The site on this target, an Asp23/Gls24 family envelope stress response protein from [Eubacterium] infirmum, posed a problem of mixed chemistry. Nonpolar side chains on its helices and loops lay close to acidic and basic groups, so an 81-residue minibinder had to cover an oily surface while accommodating the charges around it. All structures and binding effects described here were computed, not measured.

Target sequence: MSNESKHGDVHLSNDFIAICIASCVRTIEGVVDFDDSLPQNLSINMLRREAKASRGVKLYRKNDCLGIDLYIIVSYGVQIPQLAWHIQRTVKTYVKEIIGINTEEINVHVQGVRILGENL

Starting binder: SIPAMLDQAFAMLPALPPEAARQLRRLLEKLRAPFGGVDERLTAAADSPDGRRKLERSREDQEIPLRMLMESMDELARAAQ

Predicted structure:
Amino acid sequence: MSNESKHGDVHLSNDFIAICIASCVRTIEGVVDFDDSLPQNLSINMLRREAKASRGVKLYRKNDCLGIDLYIIVSYGVQIPQLAWHIQRTVKTYVKEIIGINTEEINVHVQGVRILGENL
Amino acid sequence: SIPAMLDQAFAMLPALPPEAARQLRRLLEKLRAPFGGVDERLTAAADSPDGRRKLERSREDQEIPLRMLMESMDELARAAQ
């Protein structure tokens, strides 16, 4: 969430960015959801819905770039290395094109596997 | 609804400082697309039942960040007065 503008630039908060990344990742085929056993991302001004919406996405700073850790549950039968690489490409493109931030490290942590229903 | 929220957010732009309005317009335009105009795979997935379901989930998930953005826009507009 932006608190103020500098040089005409809008500052996007890490909470906002994490929520956007989580939404993107949930749309990727083979990804069931994020690991819901992890602590929520909480901040002083963050609503409970916002913290839940970004669960499983951890952001960190590395120089002028954003680092991203993703903790996901995947569908049974996916080829995890291929899925992880696709997630990395998709998130990198999304963050750069939609949010305007360069990323250097996108780490995909597969926490579990789920068998989904047939009407997927 | 997300389309209505986006229309409202675009309507808030004239009340903002010009540079902030320009940046926020670009962001809002990218958020208008369900997957933000991302790669061809996401577009193809939207044409299938599973992809359509994930697209709808993504739209629901986008309400939260859009509301956060609109609150920040409102704060910025008030600070500019």
């Amino acid at each position: 969430m932006s608190n103020e503008s500098k040089h005409g630039d809008v500052h996007l908060s890490n909470d906002f960015i994490a929520i956007c990344i989580a939404s993107c990742v949930r749309t990727i085929e083979g990804v069931v959801d994020f690991d819901d056993s992890l602590p929520q991302n909480l901040s002083i001004n963050m609503l409970r819905r916002e913290a839940k919406a970004s669960r499983g996405v951890k952001l960190y700073r590395k120089n002028d770039c954003l680092g991203i850790d993703l903790y996901i549950i995947v569908s049974y039968g996916v080829q995890i290395p291929q899925l992880a690489w696709h997630i990395q490409r998709t998130v990198k493109t999304y963050v750069k094109e939609i949010i305007g931030i360069n990323t250097e490290e996108i780490n995909v942590h597969v926490q579990g596997v789920r068998i989904l229903g047939e009407n997927l | 609804s997300i389309p209505a929220m986006l229309d409202q957010a675009f309507a808030m732009l004239p009340a903002l400082p010009p540079e902030a309005a320009r940046q926020l317009r670009r962001l809002l335009e990218k958020l208008r697309a369900p997957f933000g105009g991302v790669d061809e795979r996401l577009t193809a997935a939207a044409d299938s039942p599973d992809g359509r379901r994930k697209l709808e989930r993504s739209r629901e998930d986008q309400e939260i960040p859009l509301r956060m953005l609109m609150e920040s826009m409102d704060e910025l507009a008030r600070a500019a007065q």

The binder approached with its second and third helices. Each trial was compared with the parent, the best design up to that point.

## Trial 1: p.Met68Phe

The binder's Met68, in helix 3, rested against target Asp15, Phe16, Ile19 and Glu50. Should the binder carry p.Met68Phe, the prediction ran, its affinity would fall, and the change was dropped. The variant could not be placed reliably on the target. A rigid ring may have fitted poorly where flexible methionine could bend between its neighbors.

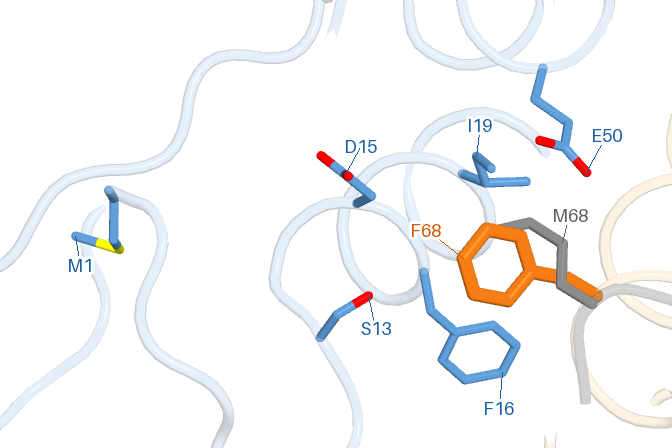
p.Met68Phe near target Asp15, Phe16, Ile19 and Glu50, with the old side chain in gray, the new one in orange and target residues in blue. Each close-up shows one of several predicted models, with close polar atoms joined by dashes; the text goes by what most predictions agree on, which may be fewer bonds.

## Trial 2: p.Ser58Asp

Ser58, in binder helix 3, only grazed target Ser23 and Thr27. Predicted engagement by the p.Ser58Asp variant persisted about unchanged, and the parent stayed. Aspartate found no lasting partner. Binder Asp61 gained a backbone hydrogen bond to target Ser23, while binder Lys54 lost its bonds to the target backbone, shifts that may have offset each other.

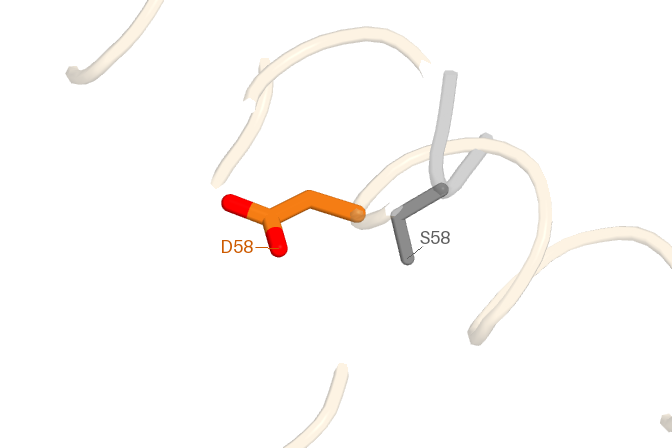
p.Ser58Asp, with the old binder laid onto the new pose and no target residue close enough to draw.

## Trial 3: p.Arg67Lys

Binder Arg67, in helix 3, held its positive charge close to target Arg49. As a result of p.Arg67Lys, predicted affinity was neither clearly gained nor lost, so arginine remained. Lysine made no stable contact, and since it kept the charge, it probably did little to ease any repulsion.

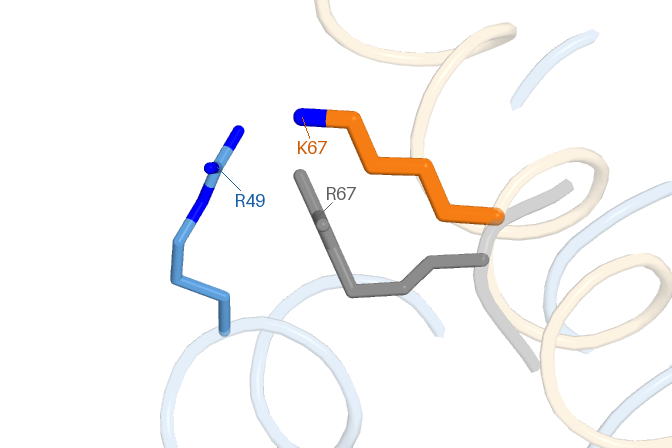
p.Arg67Lys beside target Arg49.

## Trial 4: p.Asp50Trp

Asp50, early in binder helix 3, had no consistent contact with the target. The computed verdict on p.Asp50Trp was essentially no effect, and it was not kept. Tryptophan reached target Val32, but an outlying contact like this may have buried too little surface to matter.

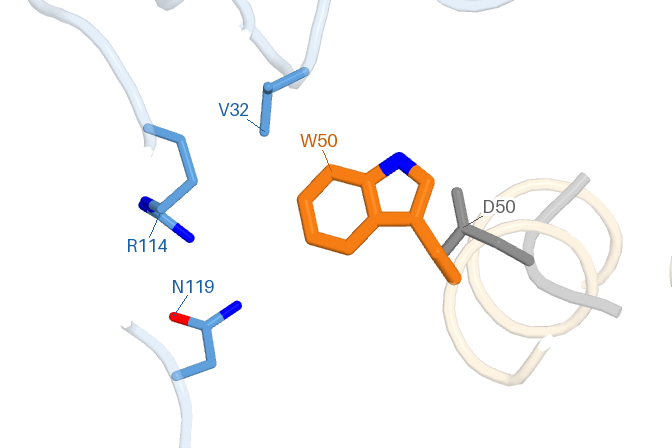
p.Asp50Trp near target Val32, Arg114 and Asn119, with the old binder laid onto the new pose.

## Trial 5: p.Arg67Ser

This change replaced binder Arg67, still facing the like charge of target Arg49, with a small neutral residue. With p.Arg67Ser, affinity was predicted to rise, and the variant became the parent. Serine only brushed Arg49, and binder Leu69 now settled against target Phe16, although binder Lys54 lost its bond to the backbone of target Arg26. Because lysine had not helped, removal of the positive charge was the likely benefit.

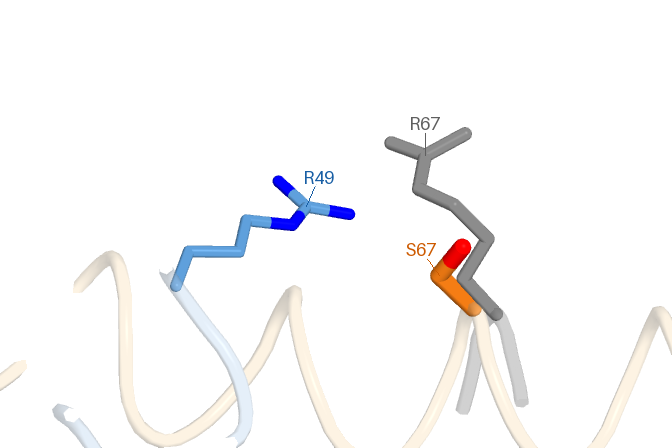
p.Arg67Ser beside target Arg49.

## Trial 6: p.Arg26Gln

The binder's own Arg26, in helix 2, made no lasting contact with the target. Modelled engagement by the p.Arg26Gln variant stayed about level, and the parent was retained. Glutamine was equally unengaged, suggesting that this position contributed little. Elsewhere, binder Leu31 gained contact with target Ile98, while binder Leu27 and Leu69 slipped off target Phe16.

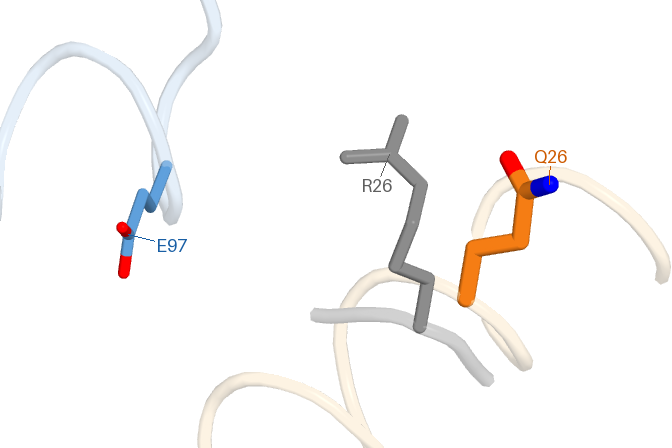
Binder p.Arg26Gln near target Glu97.

## Trial 7: p.Leu69Met

Leu69, in binder helix 3, lay against the ring of target Phe16. Predicted affinity was lost as a result of p.Leu69Met, and leucine stayed. Methionine still touched Phe16, and binder Lys54 even regained its bond to the backbone of target Arg26, so the contacts did not explain the decline. A more flexible chain may have been costlier to hold in place.

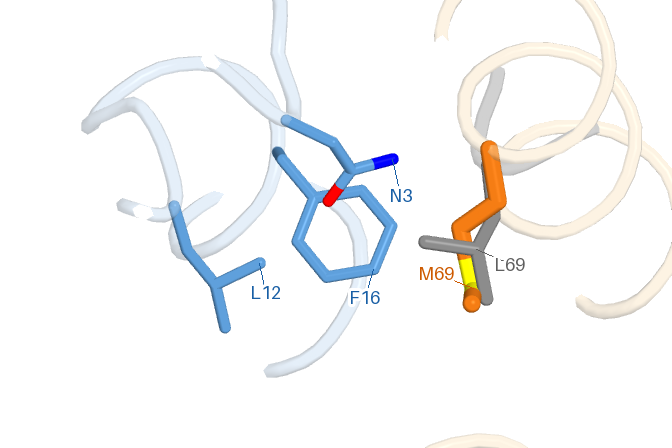
p.Leu69Met near target Asn3, Leu12 and Phe16.

## Trial 8: p.Leu76Asn

Binder Leu76, late in helix 3, made only glancing contact with target Val10. The prediction for p.Leu76Asn was strongly unfavorable, and it was discarded. No dependable bound arrangement emerged. So light a contact hardly accounted for this; leucine may have supported the binder's own helical bundle, which polar asparagine, a poor helix former, would do less well.

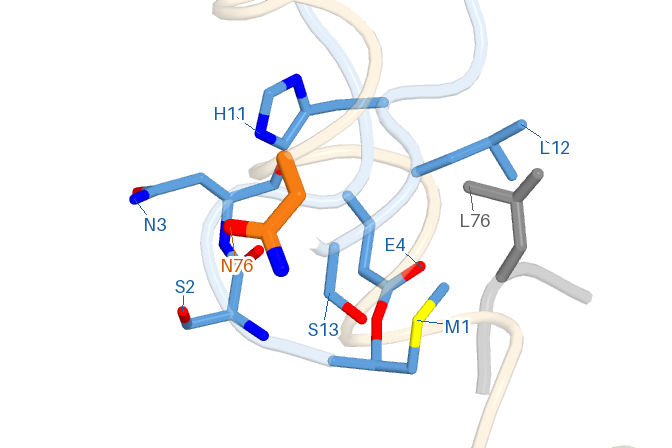
p.Leu76Asn near target Asn3, His11, Leu12 and Ser13, with the variant laid onto the earlier design's pose.

## Trial 9: p.Ser72Tyr

Ser72, in binder helix 3, touched Met1 at the start of the target chain. A binder carrying p.Ser72Tyr was predicted to bind more tightly, and it became the parent. Tyrosine lay against target Val10 and His11 and hydrogen-bonded to the His11 backbone, while binder Phe35 gained contact with target Thr27 and Tyr94. A long ring tipped with a hydroxyl probably suited this loop, which offered both nonpolar surface and an accessible backbone.

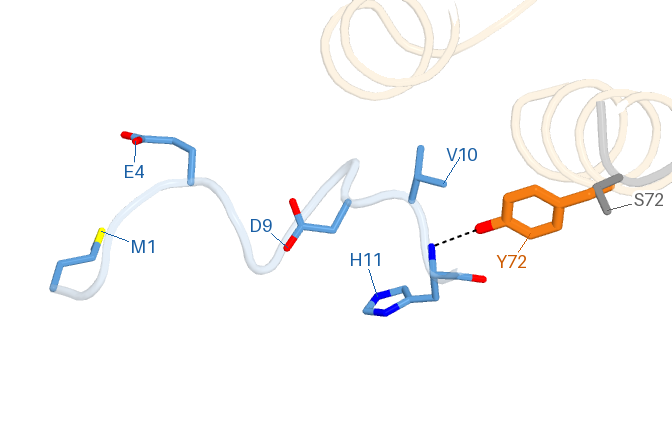
p.Ser72Tyr near target Met1, Asp9, Val10 and His11.

## Trial 10: p.Lys30Glu

Binder Lys30, in helix 2, leaned on target Ile98. Predicted engagement by the p.Lys30Glu variant was much the same, and it was not carried forward. Glutamate touched both Ile98 and Tyr94 on the target, while binder Gln23 lost its hydrogen bond to the backbone of target Val10. Tolerance of the reversed charge suggested that the side chain's carbon stem mattered more than its tip.

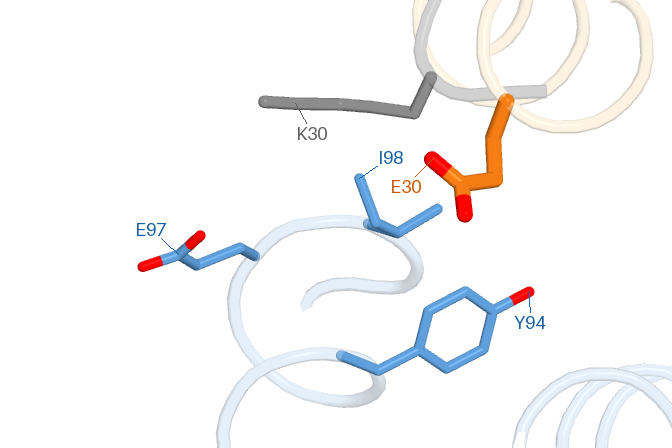
p.Lys30Glu near target Tyr94, Glu97 and Ile98.

## Trial 11: p.Phe35Asp

Phe35, in binder helix 2, covered target Ser23, Thr27 and Tyr94. As a result of p.Phe35Asp, a great deal of predicted affinity was lost, and phenylalanine stayed. The model no longer settled on a trustworthy complex. Aspartate probably removed nonpolar cover and put a charge where shedding water was costly, and it may also have disturbed the binder's fold.

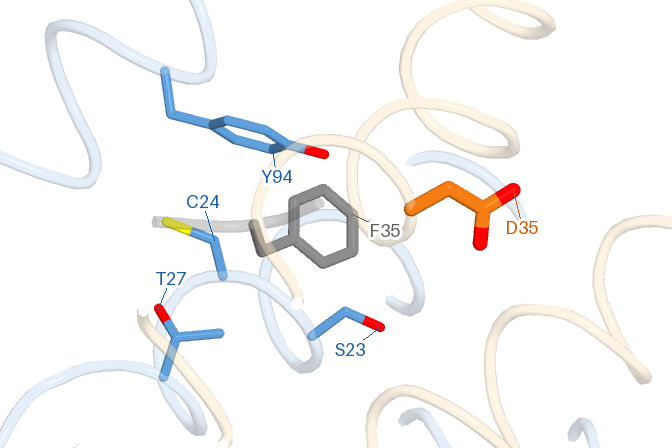
p.Phe35Asp near target Ser23, Cys24, Thr27 and Tyr94, with the variant laid onto the earlier design's pose.

## Trial 12: p.Ala20Thr

Binder Ala20, early in helix 2, just reached target Val10. In the calculations, p.Ala20Thr had little effect, so the parent stood. Threonine skimmed target Asp9 and Val10, apparently finding room beside the loop but no substantial new interaction.

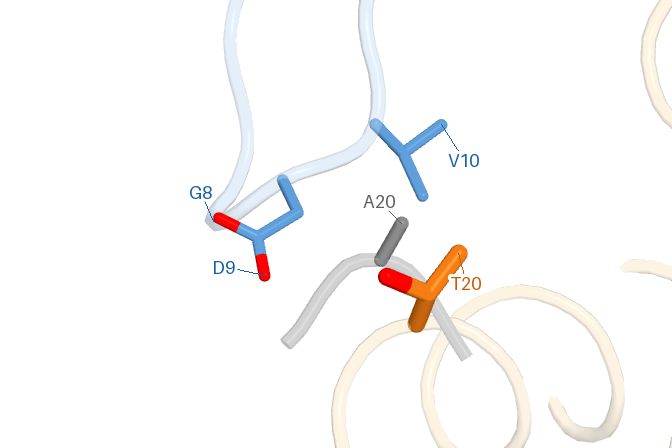
p.Ala20Thr near target Gly8, Asp9 and Val10.

## Trial 13: p.Pro65Ile

Pro65 sat within binder helix 3, against target Phe16 and Ile19. With p.Pro65Ile, affinity was expected to rise sharply, and this variant became the parent. Isoleucine kept both contacts and added target Cys20. Binder Lys30, Arg41 and Lys54 gained hydrogen bonds to the target backbone at Glu97, Thr27 and Arg26, respectively. Binder Phe35 left target Ser23 and Thr27, and binder Asp61 lost its backbone bond to Ser23.

Isoleucine probably filled the nonpolar patch more completely. It also restored the backbone NH that proline lacks, which may have regularized the helix; the trial could not separate these effects.

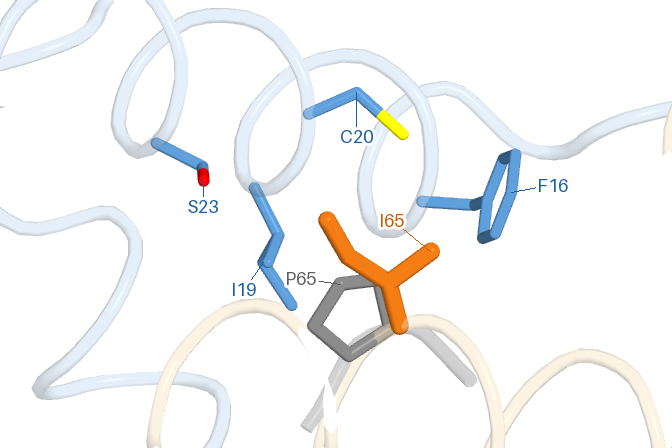
p.Pro65Ile near target Phe16, Ile19, Cys20 and Ser23.

## Trial 14: p.Asp50Glu

In this parent, binder Asp50 formed a salt bridge with target Arg114. Computed engagement by the p.Asp50Glu variant held roughly steady, and aspartate was kept. Glutamate traded the bridge for contact with target Leu116. Together with the earlier tryptophan result, this suggested a permissive position at the rim.

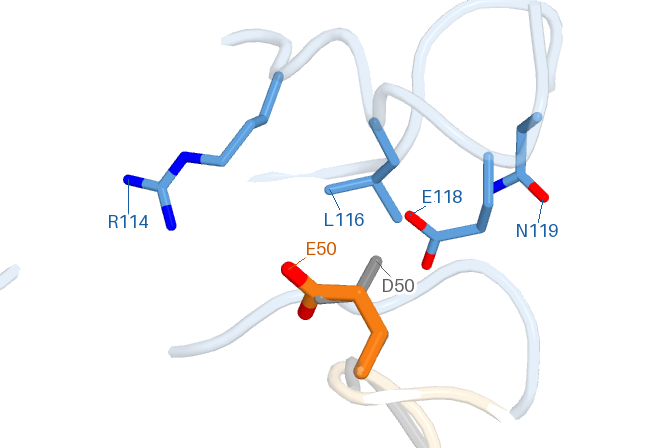
p.Asp50Glu near target Arg114, Leu116, Glu118 and Asn119.

## Trial 15: p.Ser58Gly

Binder Ser58 now lightly touched target Thr27. Predicted affinity declined as a result of p.Ser58Gly, which was set aside. Glycine made no persistent contact, and binder Arg41 lost its bond to the Thr27 backbone, although binder Glu19 and Met68 picked up target Gly8 and Asp15, respectively. Since aspartate had been tolerated without touching the target, glycine's tendency to loosen a helix was the likelier cause.

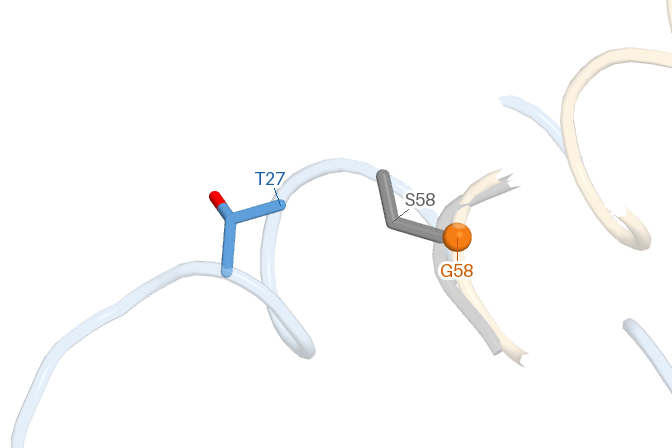
p.Ser58Gly beside target Thr27.

## Trial 16: p.Leu69Gln

Binder Leu69 still rested on target Phe16. The modelled effect of p.Leu69Gln was unfavorable, and the parent was retained. Glutamine only grazed target Leu12 and Phe16, and the same Glu19 and Met68 contacts seen in trial 15 appeared without compensating. A polar amide was probably a poor match for these hydrocarbon side chains.

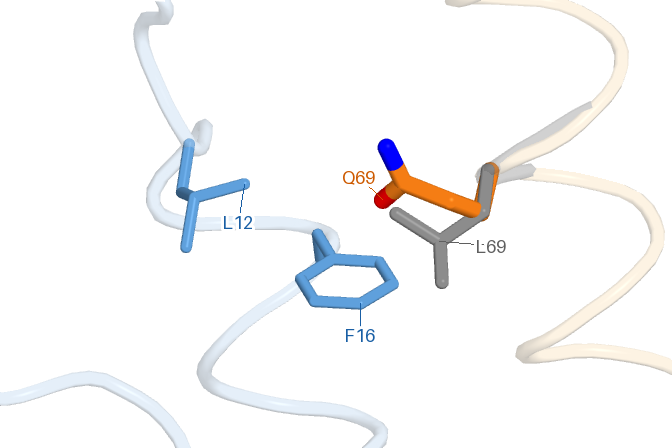
p.Leu69Gln near target Leu12 and Phe16.

## Trial 17: p.Leu69Tyr

Here an aromatic residue replaced binder Leu69, the neighbor of target Phe16. Should the binder carry p.Leu69Tyr, the model indicated, its affinity would fall steeply, so leucine was kept. Tyrosine still met Phe16, while binder Met68 added target Asp15 and binder Tyr72 added target Leu12. The contacts alone did not explain the loss. Considered with methionine and glutamine, the result suggested a space best suited to leucine's compact, branched, nonpolar shape.

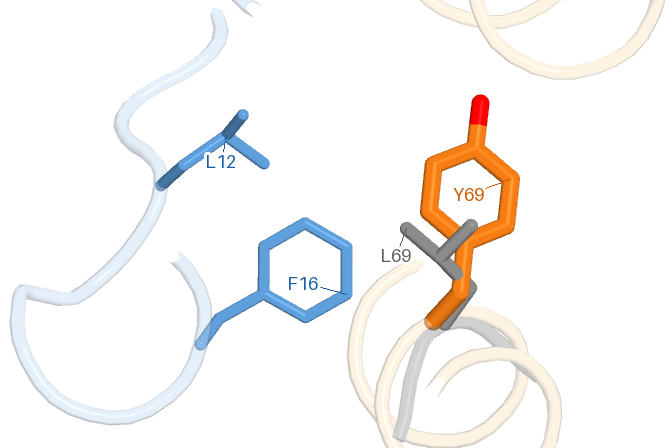
p.Leu69Tyr near target Leu12 and Phe16.

## The final design and the target's preferences

The best design carried p.Pro65Ile/p.Arg67Ser/p.Ser72Tyr. It was predicted to bind far better than the starting binder, with a confidently modelled interface.

Final binder: SIPAMLDQAFAMLPALPPEAARQLRRLLEKLRAPFGGVDERLTAAADSPDGRRKLERSREDQEIILSMLMEYMDELARAAQ

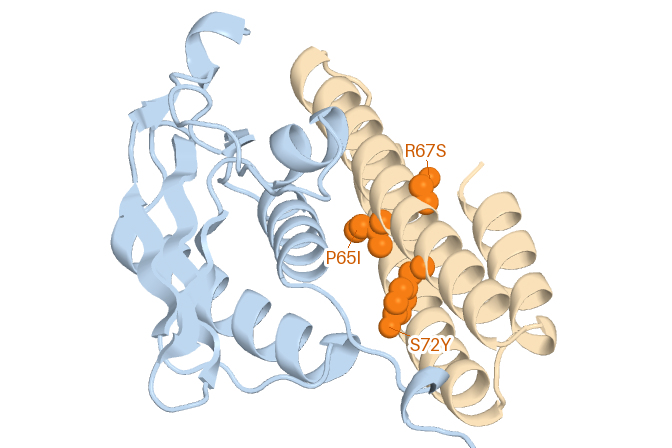
The whole final complex, with the target in pale blue, the binder in pale orange and side chains that differ from the start as orange spheres.

The predictions favored a close-fitting nonpolar face on binder helix 3, with Ile64, Ile65, Met68 and Leu69 together covering target Phe16, Ile19 and Cys20. Isoleucine was much preferred to proline at 65, methionine to phenylalanine at 68, and leucine to every alternative tried at 69. From helix 2, binder Leu24, Leu27 and Leu31 extended the cover to target Val10, Leu12 and Ile98, though these leucines were never varied.

Around that core, the predictions favored tyrosine at binder position 72, reaching the target's His11 backbone, and small, neutral serine at 67, which hydrogen-bonded to target Arg49 in the final model. Binder Gln23, Lys30, Arg41 and Lys54 bonded to the target backbone, and binder Asp61 paired with target Arg26. Binder positions 20, 26, 30 and 50 tolerated the changes tried without benefiting from them.

The features to avoid, by these predictions, were positive charge facing target Arg49, proline at binder position 65 or glycine at 58, and aromatic rings at 68 or 69. Polar replacements for binder Phe35 and Leu76 were strongly disfavored as well, so both were best left hydrophobic even though neither featured among the final design's interface contacts.